Side-chain replacements in an antibody Fv modelled against a glycosyl hydrolase

The target was a glycosyl hydrolase from Actinomycetota, possibly a single domain of the enzyme, with the sequence: MLAASPTSGTVLATTSAGLLMSQDEGTTWTSLAPPEVAVLAAWADEETIVTSSAAGRLATSSDAGQTWTLHPKSIGPAEALWAGRTSDGQLEIIASVNGRVISTTDAGRTTQTLVQ

The starting Fv, numbered sequentially along its heavy (H:) and light (L:) chains, with unprefixed residues below belonging to the target, was: VH: EVQLQESGPSLVKPSQTLSLTCSVTGDPIYFPGPSWIRKFPGNKLEYMGYINILGKTNYHPSLKSRISITRDTSKNQHYLQLSSVTTEDTATYYCANGDWDYWGEGTLVTVSA VL: DIVLTQSPATLSVTPGDSVSLSCRASQSVDYNLHWYQQKSHESPRLLIKYAWIRLSGIPSRFSGSGSGTDFTLSINSVETEDFGMYFCQQNLKLPFTFGGGTKLEIK

Folding the sequences together gives this model.
């Protein structure tokens, strides 16, 4: 799984070796350590990363993976993950879960179904 | 796996600048986002600052006017400079990776006239 | 700054006893509370991250619990190698802070 930052040339990869980051477009890689093994990752902006574990627990970093906040309420096992900012700057996470598209602006504490 | 090792002088005079190096060895995939932490006499641990993988720094507010953390990724080294030291800066200084699951052995720095 | 208060300051036990170490935060740190062990002349060793996630290689007799402001490190059946200092640390809010430590010592 690959996720490229549109603004920094930085790439995330979820691999069997863990979550990796490249700052040189895939030439060299550095390991990040989200709280739990990440199966999905997405950039919300230059410094903000969202991950999901296989169980659907989200983790967020606002310092490019230096530190993380674990969000223990599962959104369910996601197949796809997107992150971005709302017009008022809130972190928005959108996921494909069990054939539905859901959104959250509170890191999974509550979810809203966008598409069924 | 990674290994971290602090190096630098063990004795620094008041008003001088304390300069330490952290050398990182091991699998390059595990390059840490380095942090500096110190332990005062009496077992008090204090976070000092970090430089993240993007090169952006964060410093403890009490040290912000005197601290600099930099890195040289080609040498797998990162550096701590603390200016205008006093005897209250006497401590064991540790470097750690970004997750703080790998720490150096620590180096005791004494600030004494 | 978020103050972490550890209690007790010293805990004297016999090997085989089970113990609980407390860490209380001055404001919520969610799950961003981590536990370290430090023995004499050694660097700190991370035991538990994010309140309850035990690191690989840490014996199962160590466990963590809590969230928000009240956290506990539990050691089931203390072994002789477990004696030393234990620190909690938060990394939710800058500056990151440590507790004052609990010394676990042989009775």
């Amino acid at each position: 799984m690959l996720a490229a930052s549109p603004t920094s040339g930085t790439v995330l990869a979820t691999t069997s070796a863990g979550l990796l980051m490249s700052q040189d477009e895939g030439t060299t890689w550095t390991s990040l350590a989200p709280p739990e093994v990440a199966v999905l990752a997405a950039w919300a902006d230059e410094e903000t990363i969202v991950t999901s574990s296989a169980a659907g627990r989200l983790a967020t970093s606002s310092d490019a993976g230096q530190t993380w906040t674990l969000h223990p309420k599962s959104i369910g096992p996601a197949e796809a993950l997107w992150a971005g900012r709302t017009s008022d700057g809130q972190l928005e996470i959108i996921a494909s879960v069990n054939g539905r598209v859901i959104s959250t602006t509170d890191a999974g504490r509550t979810t809203q179904t966008l598409v069924q | 796996e990674v290994q971290l090792q602090e190096s630098g002088p063990s004795l620094v005079k008041p008003s001088q600048t304390l300069s330490l190096t952290c050398s990182v060895t091991g699998d390059p995939i595990y390059f840490p986002g380095p942090s500096w932490i110190r332990k005062f006499p009496g077992n008090k641990l204090e976070y000092m600052g970090y430089i993240n993988i993007l090169g952006k720094t964060n410093y403890h507010p009490s040290l912000k006017s005197r601290i600099s953390i930099t890195r040289d990724t080609s040498k797998n080294q990162h550096y701590l400079q603390l200016s205008s030291v006093t005897t209250e800066d006497t401590a064991t200084y540790y470097c750690a990776n970004g997750d703080w699951d790998y720490w150096g052995e620590g180096t005791l720095v004494t600030v004494s006239a | 700054d978020i103050v972490l208060t550890q209690s007790p300051a010293t805990l004297s036990v016999t090997p085989g006893d089970s113990v609980s170490l407390s860490c209380r935060a001055s404001q919520s740190v969610d799950y961003n509370l981590h536990w370290y062990q430090q023995k004499s002349h050694e660097s700190p060793r991370l035991l538990i991250k994010y309140a309850w996630i035990r690191l690989s290689g840490i014996p199962s007799r160590f466990s963590g619990s809590g969230s928000g402001t009240d956290f506990t490190l539990s050691i089931n059946s203390v072994e002789t190698e477990d004696f030393g200092m234990y620190f909690c640390q938060q990394n939710l809010k800058l500056p990151f802070t440590f507790g004052g430590g609990t010394k676990l010592e042989i009775k």

Every structure and binding outcome described here was predicted by computation rather than measured.

The first design, H:N52T/G98N/D99G, was predicted to boost binding. In CDR-H3, H:Gly98 had only grazed Gln66, whereas H:Asn98 formed a hydrogen bond to the backbone of Ser31. The other replacements gave up contacts: H:Thr52 in CDR-H2 lost the asparagine's bond to the Asp63 backbone and its packing on Gln66, and H:Gly99 scarcely reached Ala33, where the aspartate had rested. Elsewhere, L:Ile53 gained packing on Glu36. The new bond may have contributed, but no replacement was tested alone. All three were carried into the running best.

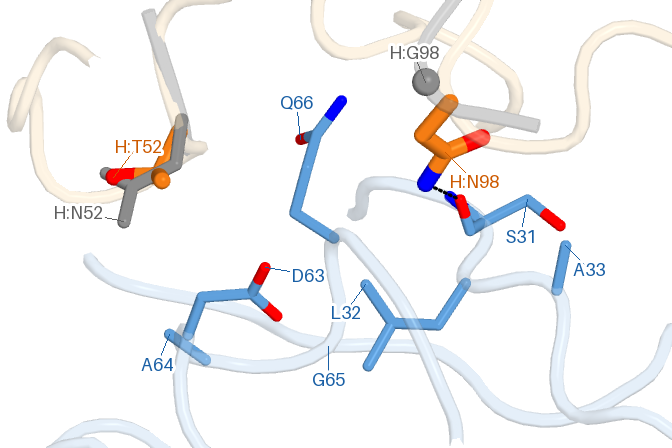
H:N52T and H:G98N near target Ser31, Asp63 and Gln66, with old side chains in gray, new ones in orange and target residues in blue. Only one of the repeated predictions is pictured each time, with dashes for its possible hydrogen bonds; the text counts only contacts that most of the models share.

H:F31Y, in CDR-H1, was expected to make little difference. The phenylalanine had lain at the edge of Thr30, while the tyrosine packed on Ser31, and H:Pro32 settled against Thr30. The added hydroxyl found no hydrogen-bonding partner on the target, and the replacement was not kept.

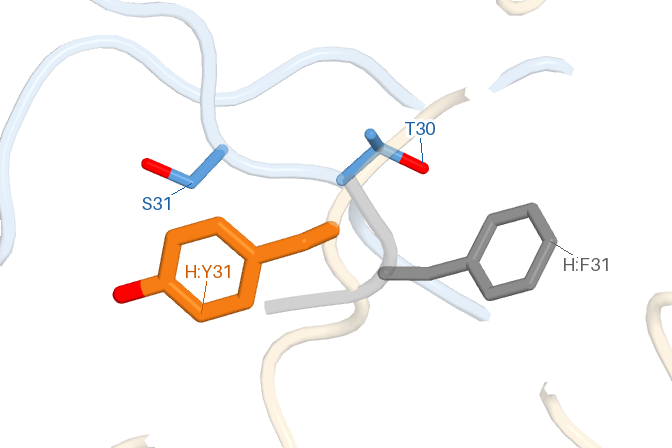
H:F31Y beside target Thr30 and Ser31.

The combination H:P28L/K56Q/L:Y50E was predicted to diminish binding greatly and was discarded. No reliable bound arrangement emerged, so only the old contacts could be read. H:Pro28 had merely brushed Trp29, but H:Lys56 had formed a salt bridge with Glu47, and L:Tyr50 in CDR-L2 had packed on Pro35, Trp68 and Leu70. Neutralizing the lysine and putting a carboxylate against that hydrophobic patch were both plausible causes.

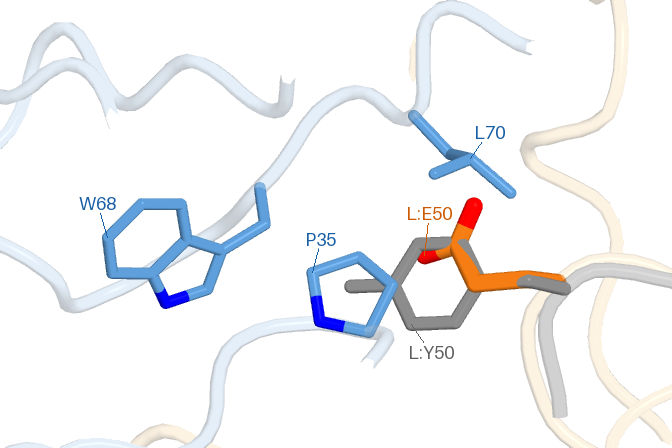
L:Y50E with target Pro35, Trp68 and Leu70.

Predicted binding held roughly steady with H:Y50L/T52A/I53A in CDR-H2. H:Leu50 kept the tyrosine's packing on Gln66 without its hydrogen bond to Asp63, and H:Ala52 also packed on Gln66. H:Ala53 lost the isoleucine's packing on Met21 and Gln23 and its backbone bond to Gln23. New contacts may have compensated, since H:Leu54 met Gln23 and L:Lys49 bonded to the Pro35 backbone. The running best was unchanged.

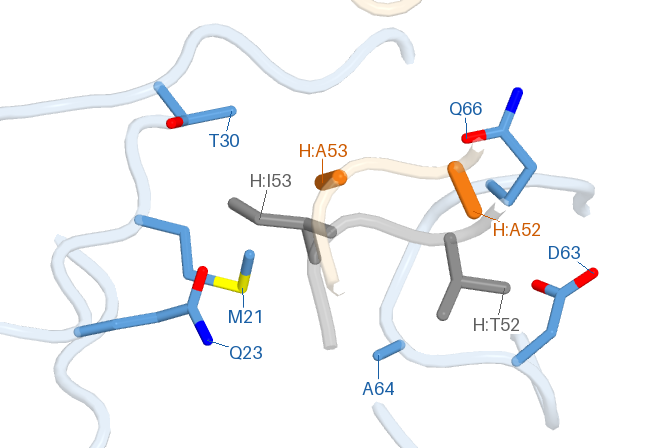
H:I53A and H:T52A near target Met21, Gln23, Asp63 and Gln66.

In CDR-L3, L:N91H was expected to hurt and was dropped. The asparagine had made no consistent target contact, whereas the histidine packed on Thr67. Packing also appeared between H:Tyr50 and Thr67, H:Asn98 and Gln66, and L:Asp30 and Pro72. However, H:Asn98 lost its bond to the Ser31 backbone, L:Asn32 its bond to the Trp68 backbone, and L:Tyr50 its packing on Trp68. The bulkier ring apparently shifted the interface at the expense of more valuable interactions.

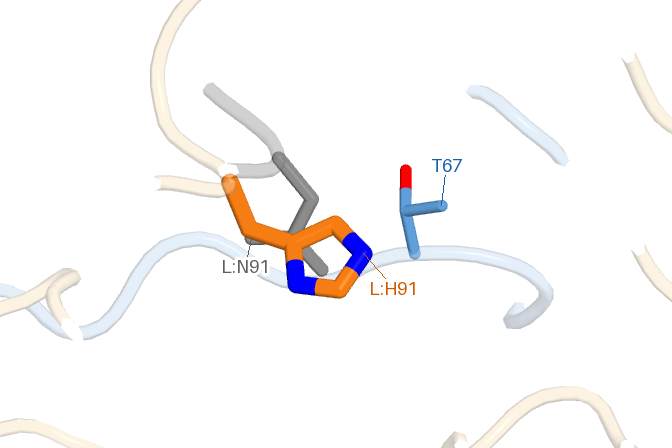
L:N91H next to target Thr67.

A framework replacement, L:K49V, was predicted to diminish binding and was not retained. The lysine had lightly touched Pro34 and Pro35, and the shorter valine made no lasting contact. So small a loss did not readily explain the outcome, although the lysine's reach or charge may have mattered near the acidic Glu36.

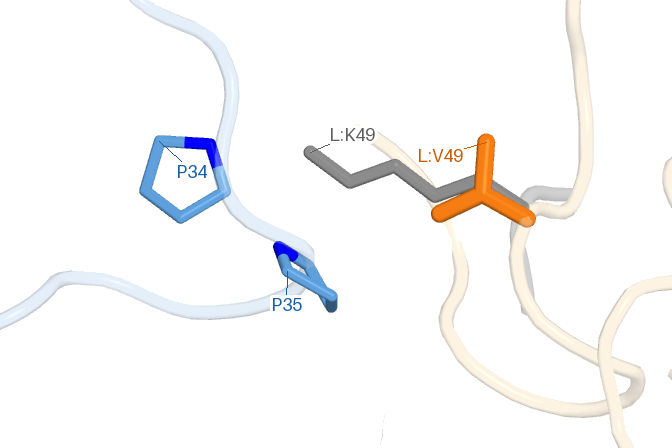
L:K49V near target Pro34 and Pro35.

With L:Y31L in CDR-L1, no appreciable change in binding was predicted. The leucine preserved the tyrosine's packing on Pro72 and added Leu70, while L:Tyr50 gained a hydrogen bond to the Trp68 backbone. An aliphatic side chain seemed to serve this nonpolar surface about as well as a ring, and the tyrosine stayed.

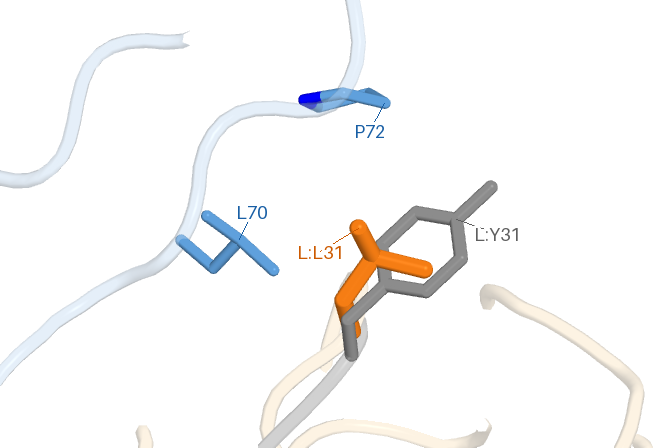
L:Y31L with target Leu70 and Pro72.

The CDR-H1 design H:P28E/I29M/Y30R was expected neither to help nor to hurt. H:Glu28 lost the proline's faint contact with Trp29, and H:Met29 packed on Leu20. The main-chain hydrogen bond with Ser31 passed from position 29 to H:Arg30, which replaced a tyrosine that had packed on that serine. H:Pro32 also gained packing on Thr30. The loop appeared to have rearranged without net benefit, so none of these replacements was kept.

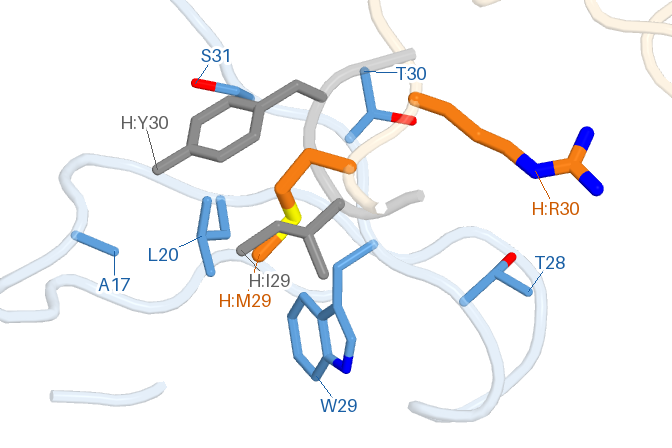
H:Y30R and H:I29M near target Leu20, Trp29, Thr30 and Ser31.

H:S35T left predicted binding essentially unaltered. Serine and threonine both only skimmed Gln66, so the extra methyl group added little to the interface, and the serine remained.

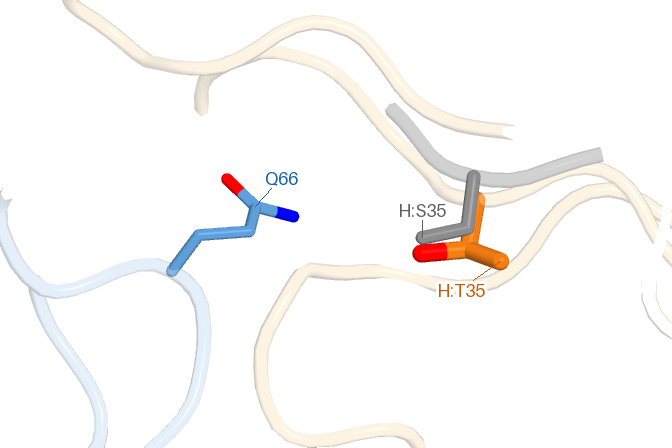
H:S35T beside target Gln66.

For H:Y30Q, the predicted effect was negligible. The glutamine kept only a trace of the tyrosine's contact with Ser31, suggesting that ring packing there was dispensable. The running best stood.

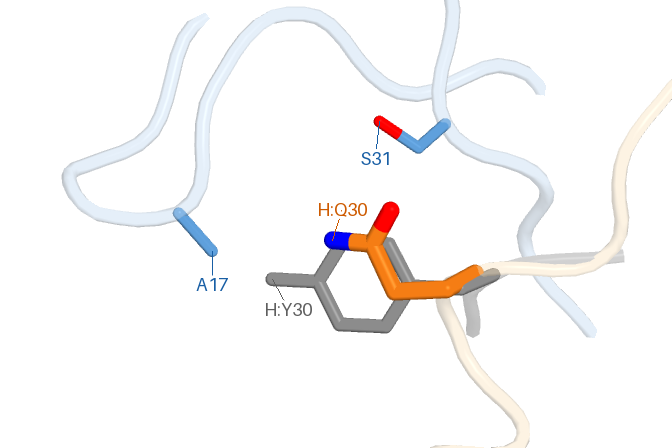
H:Y30Q near target Ala17 and Ser31.

The single replacement H:I29R was predicted to boost binding. In the running best, the isoleucine had contributed a main-chain hydrogen bond with Ser31. Arginine preserved it and packed on Leu20, Trp29, Thr30 and Ser31, while H:Pro32 gained packing on Thr30. No salt bridge appeared, so the benefit probably came from laying a long side chain and its flat guanidinium group across this surface. The earlier methionine, tested in combination, had packed only on Leu20. H:Arg29 joined the running best.

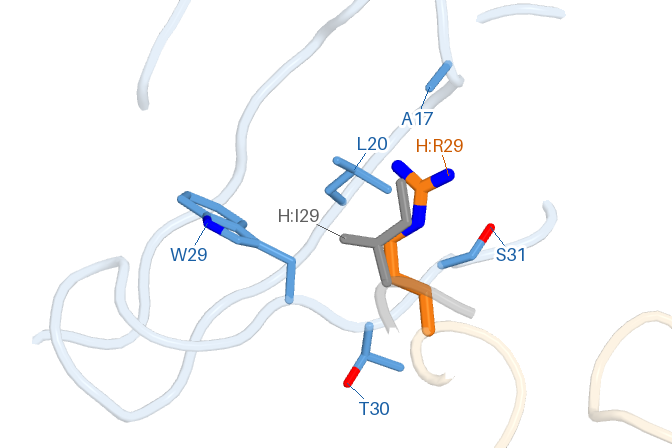
H:I29R with target Leu20, Trp29, Thr30 and Ser31.

In CDR-H2, H:L54N was expected to leave binding about where it was. The leucine's packing on Ala64 gave way to hydrogen bonds with Gln23 and Glu47, and H:Arg29 lost its packing on Ser31. The amide suited these polar neighbours, but its bonds may only have offset the lost packing and the cost of displacing water. It was not adopted in this design.

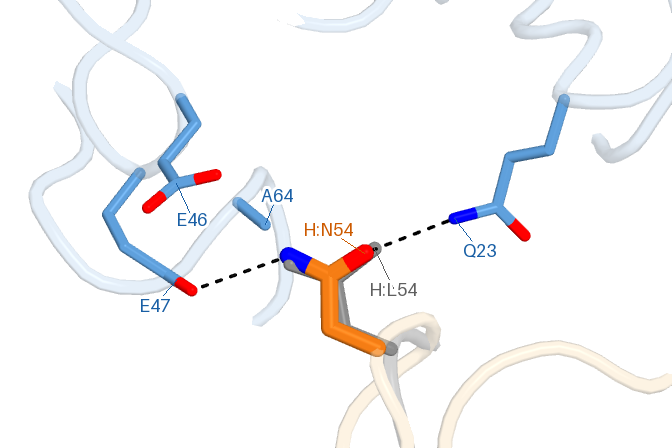
H:L54N among target Gln23, Glu47 and Ala64.

Next, H:I51R/G99D/L:Y31W was predicted to diminish binding severely and was set aside. H:Arg51 grazed Gln66 as the isoleucine had, H:Asp99 restored packing on Ala33, and L:Trp31 rested on Pro72 like the tyrosine. H:Tyr50 gained Thr67, but H:Arg29 lost packing on Thr30 and Ser31, and L:Ile53 left Pro35. These modest shifts hardly accounted for so large an effect. An arginine at the usually inward-facing position 51 might have strained CDR-H2, though its role was not isolated.

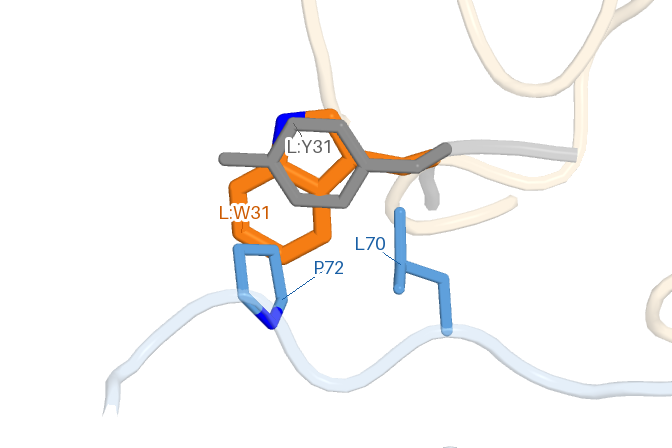
L:Y31W near target Leu70 and Pro72.

H:Y30F/P32G/L54N was expected to help. H:Phe30 packed on Ser31 as the tyrosine had, while H:Gly32 surrendered most of the proline's contact with Thr30. H:Asn54 again traded Ala64 for hydrogen bonds with Gln23 and Glu47, and H:Arg29 again lost its Ser31 packing. Since H:L54N alone had been neutral, the gain seemed to require one or both CDR-H1 replacements. Glycine may have relaxed the loop, but the contacts did not reveal the cause. This design became the running best.

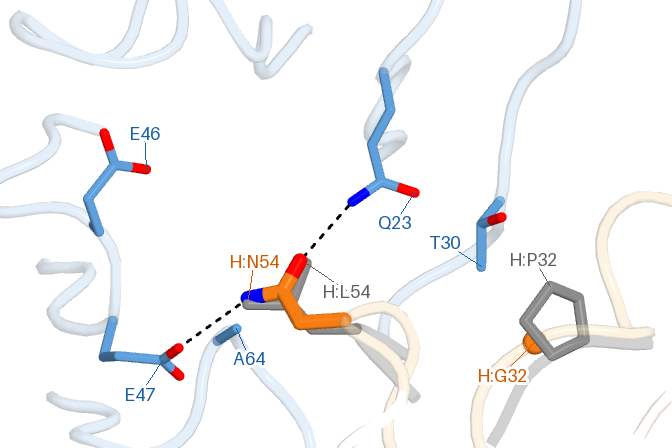
H:L54N and H:P32G near target Gln23, Thr30, Glu47 and Ala64.

For H:T52H/N98M/L:N32L, a steep fall in binding was predicted, and the design was rejected. The complex could not be modelled with confidence. Previously, H:Thr52 had packed on Gln66, while H:Asn98 and L:Asn32 had bonded to the backbones of Ser31 and Trp68, respectively. Methionine and leucine side chains could not replace those bonds, and histidine may have crowded Gln66, but the three effects could not be separated.

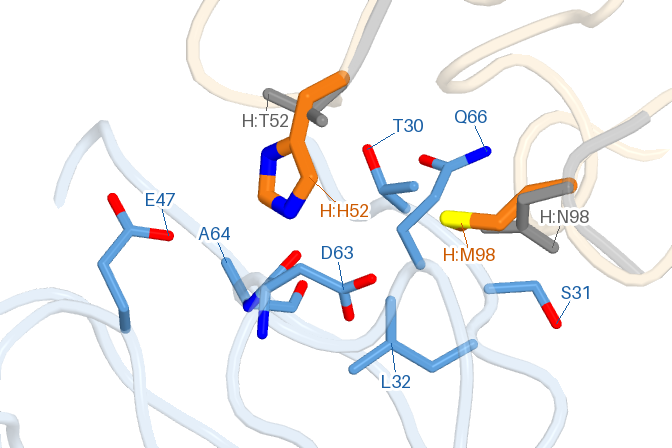
H:N98M and H:T52H, with the variant laid onto the earlier design's pose, near target Ser31, Asp63 and Gln66.

On its own, L:Y50I was expected to hurt considerably. The isoleucine still packed on Pro35 and Leu70 but lacked the tyrosine's contact with Trp68, and H:Thr52 drew away from Gln66. New packing of H:Arg29 on Ser31 and L:Lys49 on Pro35, and a bond from H:Tyr50 to Asp63, did not compensate. Together with the earlier glutamate design, this suggested that the patch called for a broad aromatic ring, so the tyrosine was retained.

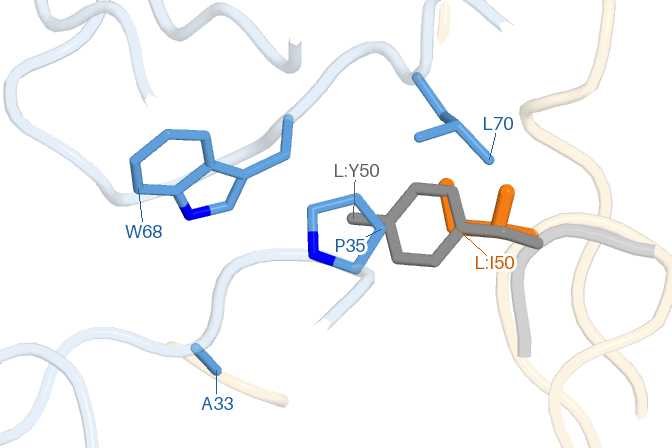
L:Y50I with target Pro35, Trp68 and Leu70.

The best design overall carried H:I29R/Y30F/P32G/N52T/L54N/G98N/D99G and an unchanged light chain. It had a confidently modelled interface and was predicted to bind far better than the starting Fv.

Its sequence was: VH: EVQLQESGPSLVKPSQTLSLTCSVTGDPRFFGGPSWIRKFPGNKLEYMGYITINGKTNYHPSLKSRISITRDTSKNQHYLQLSSVTTEDTATYYCANNGWDYWGEGTLVTVSA VL: DIVLTQSPATLSVTPGDSVSLSCRASQSVDYNLHWYQQKSHESPRLLIKYAWIRLSGIPSRFSGSGSGTDFTLSINSVETEDFGMYFCQQNLKLPFTFGGGTKLEIK

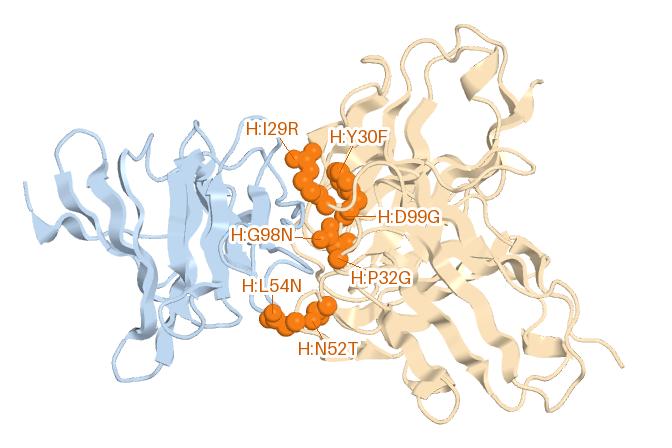
The whole final complex, with the target in pale blue, the binder in pale orange and side chains differing from the start as orange spheres.

Taken together, the predictions favored an aromatic ring at L:50 spanning Pro35, Trp68 and Leu70, and a long arginine at H:29 lying on Leu20 and Trp29 while its main chain paired with Ser31. Less directly, they supported asparagines at H:98 and L:32 to bond with the target backbone, and a positive charge at H:56 facing Glu47. Glycine at H:32 and H:99, phenylalanine at H:30 and asparagine at H:54 were favored only in combination. The nonpolar contact with Pro72 accepted tyrosine or leucine at L:31, and H:50, H:52 and H:53 jointly tolerated smaller side chains. The predictions argued against isoleucine or, less certainly, an acid at L:50, against histidine at L:91 and valine at L:49, and against gaining new packing at the cost of the contacts with Trp68 and the Ser31 backbone.